Side-chain changes in an antibody Fv directed at streptococcal Veg protein

The target is Veg protein from Streptococcus, or possibly one domain of it: MSDAFSDVAKMKEIKEGIRTHEGHIVELTLENGRKREKNKQGRIIEVYQSLFIVEFEDPNNTYVESYTYSDILTEKILIHYLD

The starting antibody Fv is: VH: QVQLQQPGAELVKPGASVRLSCKASGYTFTSYYMYWVRQRPGQGLQSIGGIKPETGKTNFNERFKTKATLTVDKSSSIAYLQLNSLTSEDSAVYYCTRSLREVSPLGFHYWGQGTLVTVSA VL: DIQMTQTTSSLSASLGDRVTISCRASQDISNILNWYQQKPDGTVKLLIYYTDHLVSGVSSRFSGSGSGTDYSLTIKNLEQEDIATYFCQQYVYYPGTFGGGTKLEIK

Modelled complex:
């Protein structure tokens, strides 16, 4: 359940979770906008005020993607901290 | 203070190989990726590839995958770039560089002074 | 590979001017874009990372902006020490790629 006060508290919790896991492996589940891969694992490498960057590796290349904290709040992505 | 020391110049013959060194000091060598950048005379900067010293894992610009080999010596904090089958087109300055932050590609902040490789008959 | 294009290869300006250097990516790079200064002696310096984050110790006369595929570097109150070649770089795919450079001259 979400209201304005609850969303502020939830956003702070999300930001703190990401900040304390900089350098750590996470699993992301992508629900909307990305139909190919539902789950992927990467390392949080940069943490900014409104977004963070995750590094991914696959057999052929290393790349990064950016995500906003709003993406987590609205459940467009689901995040699981693995270490 | 962070320093990346490179020899100033190398003169090599066509067809030979050369191994360029980059001696790192002032930081924990194994915590940061080391990258290599080429600059031909009068040309721009061109990424060659990078290596994670702890694991030896590399990533390369596709056009350098057969030309270049990246290695490290963790005990001496030296990164190496080996260039094979040299031609005059390989004459350039070769820089080593380290990222601004641990395990992040964003920003090559510390640069060696570069090694001028001249391939001449 | 992502191609980075700096269509202006050389730019001439006067001391005190404001100049803008442009950089275009062949695809969306999500602001993962850096700017470098290379002095005539070959010394390379990171100025800006992630589009608009100024590196500590770099003059506030430098600023960056952009999004998607279009990015720019702005230099205000141009000084003699700003004579250099400026490169953009994307780093969405490793090891990253540089633009061709824009050489800035003071007339």

The site lies mainly on the target's strands, where nonpolar I45, L51, I53 and V64 are interspersed with acidic E46, E55 and E57, and it extends to Y48 in a loop. Antibody residues carry H: for the heavy chain or L: for the light chain, numbered sequentially along each; unprefixed residues belong to the target. Every structure and outcome here is a computed prediction, and none has been measured. Each variant is compared with the reference, the best design so far.

1. L:Y94->V alters a CDR-L3 tyrosine that hydrogen-bonds to E55, lies against T62 and V64, and pairs its backbone with that of T62. The variant comes out ahead in the prediction and becomes the reference. Valine keeps only the T62 contacts, but H:K52, formerly near the like-charged R43, now forms salt bridges with E55 and E57, and H:K57 bonds to the D58 backbone. Removing the ring may let the heavy chain settle closer to these acids.

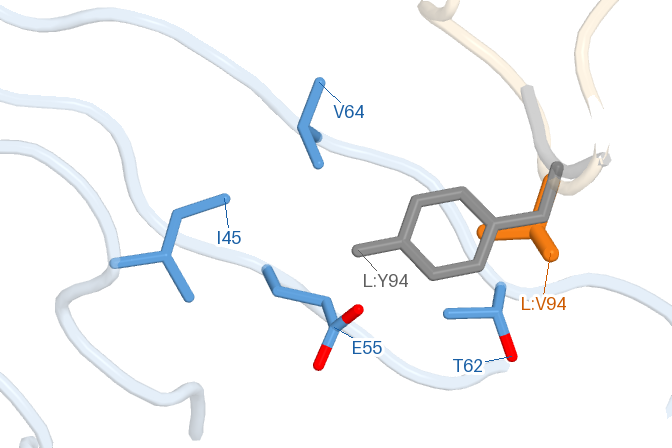
L:Y94->V near I45, E55, T62 and V64, with the old side chain gray, the new one orange and target residues blue. The close-ups each come from a single predicted structure, whose polar contacts are dashed; only those that persist from model to model count as bonds in the text.

2. H:L100->E replaces a CDR-H3 leucine that has no stable contact with the target. Predicted binding is greatly reduced. Glutamate finds no partner either, and the salt bridge from H:K52 to E55 disappears. The effect seems indirect, perhaps through loop shape or added negative charge near an acidic surface.

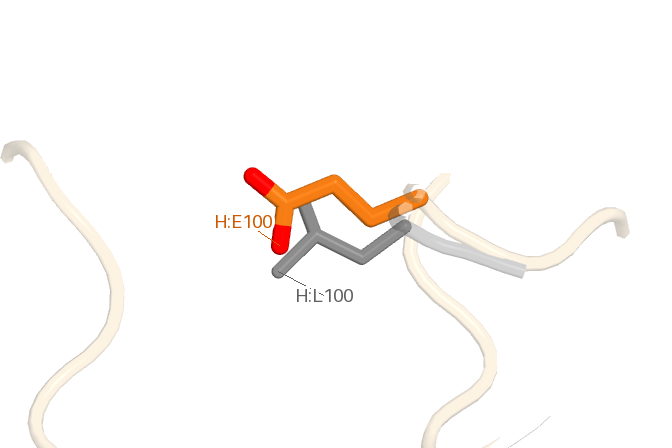
H:L100->E, with no target residue near enough to show.

3. H:V103->D puts an acid in CDR-H3 where valine rests against G23 and I45. The swap is predicted to be strongly deleterious. No reliable binding arrangement emerges, plausibly because these neighbors offer nothing to compensate a charge stripped of its water.

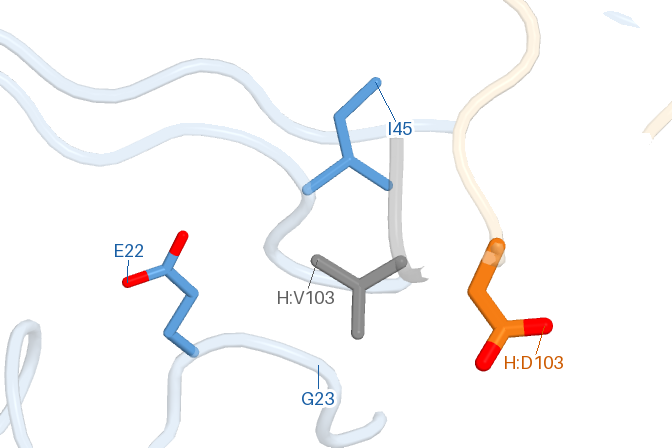
H:V103->D beside E22, G23 and I45.

4. H:K57->S shortens a CDR-H2 lysine that lies along E57 and hydrogen-bonds to the D58 backbone. This variant is predicted to bind more weakly. Serine only grazes E57 and loses the bond, suggesting that the position needs reach, positive charge or both.

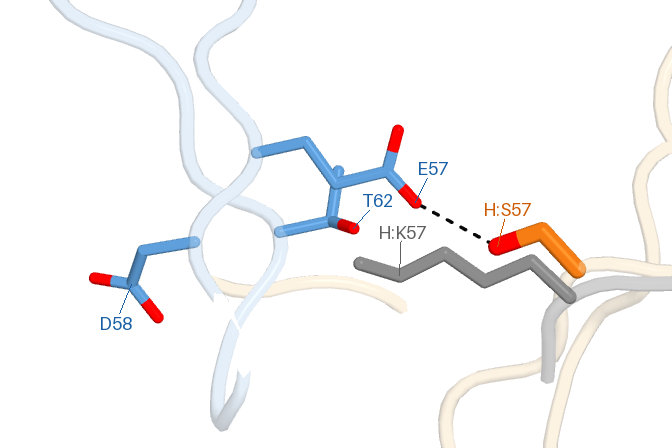
H:K57->S beside E57, D58 and T62.

5. L:S30->Y enlarges a CDR-L1 serine that just brushes S66. The variant falls far behind in the prediction. Its placement on the target is uncertain; there may be too little room for a ring.

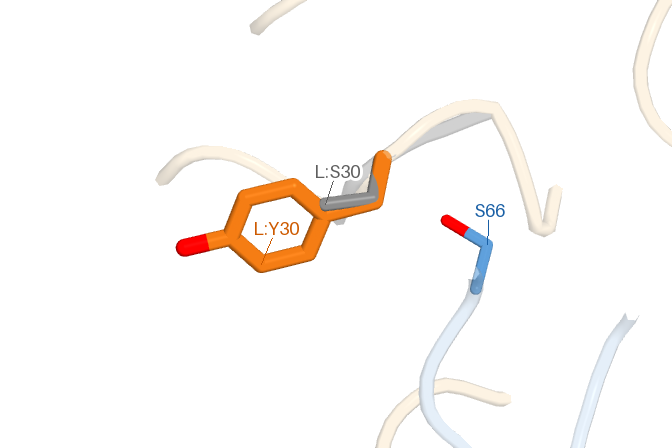
L:S30->Y near S66, superimposed on the reference pose.

6. H:Y33->V removes a CDR-H1 ring in marginal contact with E55, E57 and T62. The swap is expected to hurt badly, and the complex cannot be modelled with confidence. Such light contacts do not explain the loss, though the tyrosine may support neighboring loops.

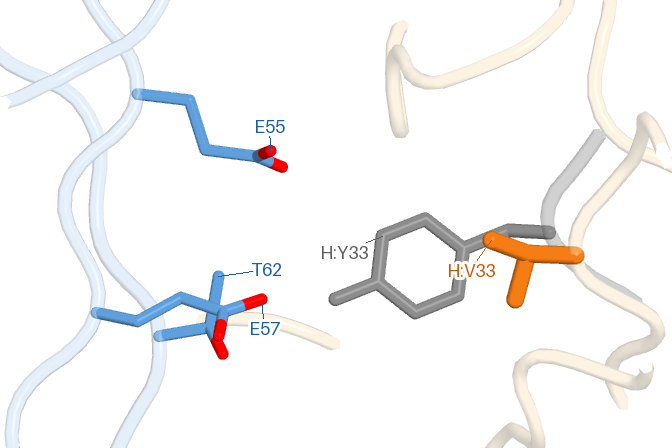
H:Y33->V near E55, E57 and T62.

7. L:H53->W expands a CDR-L2 histidine that rests on Y48. Predicted binding drops sharply. Tryptophan keeps Y48 and reaches L51, but H:R101 loses a hydrogen bond to the I45 backbone and H:V103 leaves G23 and I45. The larger ring probably shifts the antibody, gaining locally at the expense of CDR-H3.

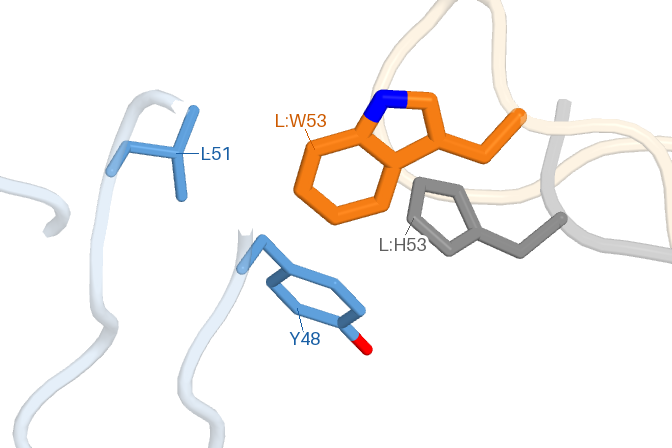
L:H53->W beside Y48 and L51.

8. L:Y93->N exchanges a CDR-L3 tyrosine lying against N61 and Y63 for a small amide. The result is predicted to bind much more weakly. No dependable pose is found, which suggests that the ring's broad surface helps seat this loop.

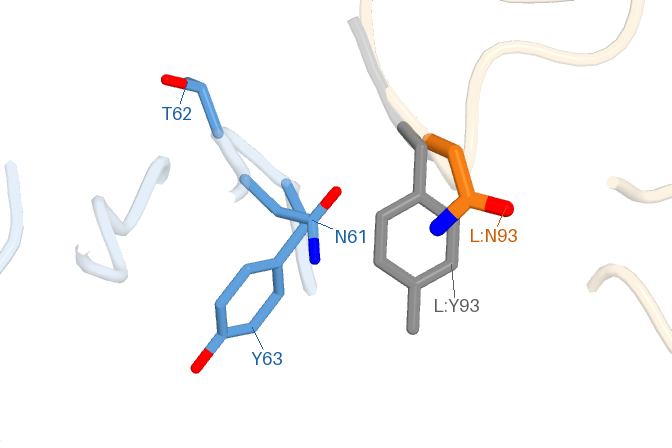
L:Y93->N near N61, T62 and Y63, superimposed on the reference pose.

9. L:Y91->D introduces an acid at a CDR-L3 tyrosine that scarcely reaches V64. The change is predicted to be highly deleterious, leaving the docking unresolved. The lost contact seems too slight to account for this; disturbed packing within the antibody or charge repulsion could contribute.

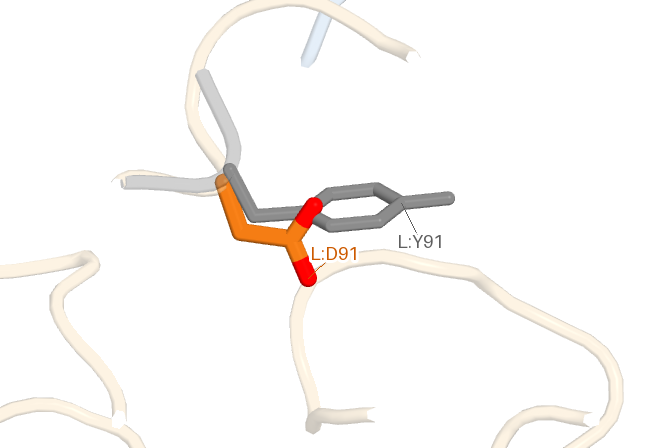
L:Y91->D superimposed on the reference pose, with no target residue near enough to show.

10. H:G107->R adds a long basic side chain to a CDR-H3 glycine with no lasting target contact. Predicted binding is improved, and this variant, which retains L:V94, becomes the reference. Arginine forms a salt bridge with E46, while H:P105 gains contact with E55 and H:L106 with I45 and I53. The new charge pair and closer packing apparently outweigh the loss of both H:K52 salt bridges and the bond from H:K57 to D58.

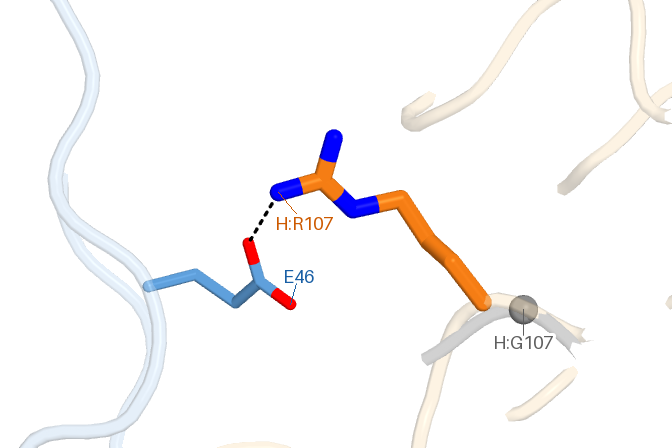
H:G107->R beside E46.

11. H:P105->D replaces the CDR-H3 proline that now lies against E55. The variant comes out well behind in the prediction and has no convincing pose. Aspartate would face another acid, and it also gives up proline's restraint on the backbone.

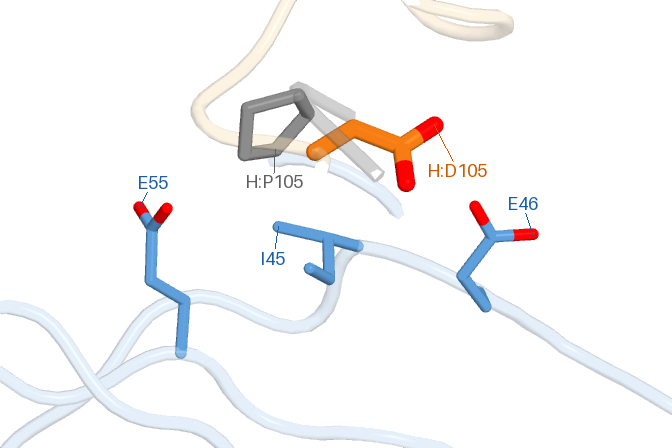
H:P105->D near I45, E46 and E55, superimposed on the reference pose.

12. H:V103->R places a positive charge where valine now contacts G23. Predicted binding is severely reduced. The new residue makes a backbone hydrogen bond with R43, and H:Y33 bonds to E55, but H:R101 and H:S104 lose their hold on I45, and H:K52 again approaches the like-charged R43. Since aspartate also fares poorly here, the position seems to suit a compact, uncharged side chain.

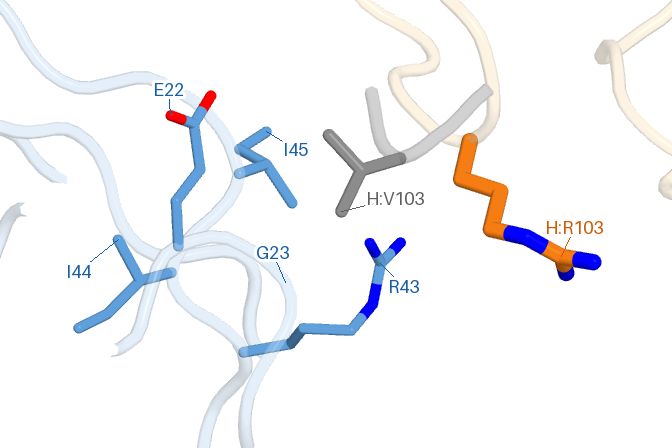
H:V103->R near E22, G23, R43, I44 and I45.

13. H:S104->Y enlarges a CDR-H3 serine that nestles against I45 and E46 and hydrogen-bonds to the latter. This swap is expected to hurt considerably. The model yields no trustworthy arrangement, probably because a ring cannot fit where the short hydroxyl side chain meets E46.

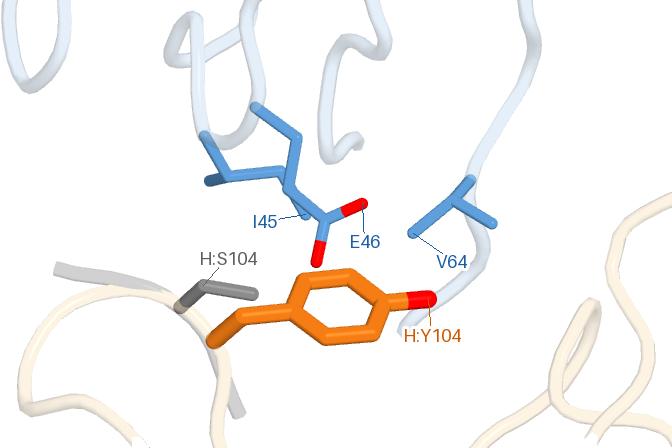
H:S104->Y near I45, E46 and V64.

14. L:Y49->W substitutes a larger aromatic for the framework tyrosine that contacts Y48. The variant is predicted to bind far more weakly. Tryptophan still meets Y48, but L:H53 no longer does, so the added bulk may crowd out its neighbor.

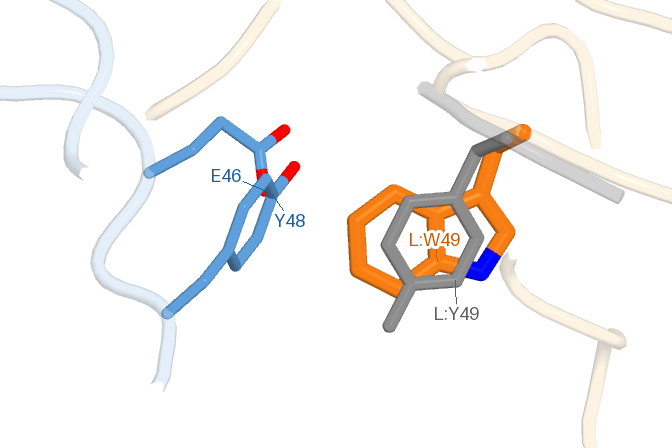
L:Y49->W beside E46 and Y48.

15. H:K57->R exchanges one base for another where lysine now lies along E57 and forms a salt bridge with it. Predicted binding is essentially unchanged, and the reference stands. Arginine preserves the bridge and adds hydrogen bonds to T62 and the backbones of D58 and N61. H:P105 gains contact with I45, while L:I32 loses E65. The extra bonds bring no evident advantage, and either long basic residue appears to serve.

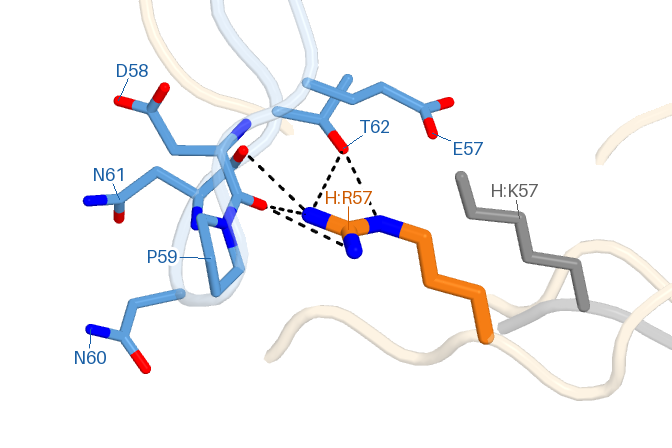
H:K57->R near E57, D58, N61 and T62.

The best design is variant 10, combining L:Y94->V and H:G107->R. It comes out far ahead of the starting antibody in the prediction, with a moderately confident modelled interface.

Its sequence is: VH: QVQLQQPGAELVKPGASVRLSCKASGYTFTSYYMYWVRQRPGQGLQSIGGIKPETGKTNFNERFKTKATLTVDKSSSIAYLQLNSLTSEDSAVYYCTRSLREVSPLRFHYWGQGTLVTVSA VL: DIQMTQTTSSLSASLGDRVTISCRASQDISNILNWYQQKPDGTVKLLIYYTDHLVSGVSSRFSGSGSGTDYSLTIKNLEQEDIATYFCQQYVYVPGTFGGGTKLEIK

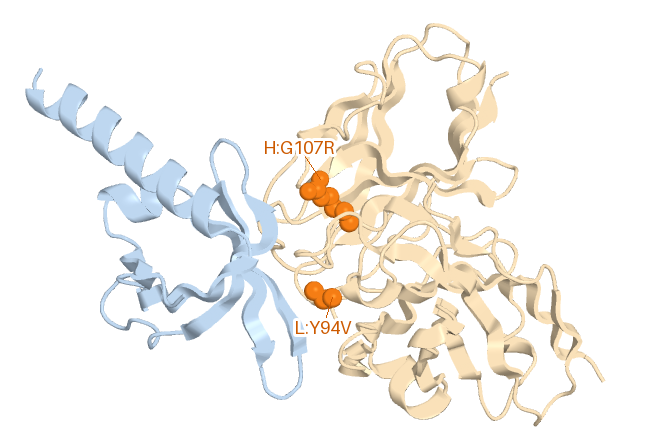
The final complex, with the target pale blue, the antibody pale orange and side chains that differ from the start shown as orange spheres.

The predictions favor a binder that meets this target's acids with long basic side chains: H:R101 at E22 and E46, H:R107 at E46, and lysine or arginine at H:57 facing E57. Between the CDR-H3 arginines, they favor compact residues, with H:V103 on G23, H:S104 bonded to E46 and H:P105 against E55, followed by H:L106 covering I45 and I53.

On the light chain, the preferred arrangement surrounds Y48 with the rings of L:Y49, L:Y50 and L:H53, and lays L:Y93 against N61 and Y63. L:V92 and L:V94 pair their backbones with V64 and T62, with valine favored over tyrosine at L:94.

The predictions disfavor new acids in CDR-H3 or at L:91, either charge at H:103, bulky rings at H:104 or L:30, and tryptophan beside Y48. They also favor keeping H:Y33 and L:Y91, although both make little direct contact with the target.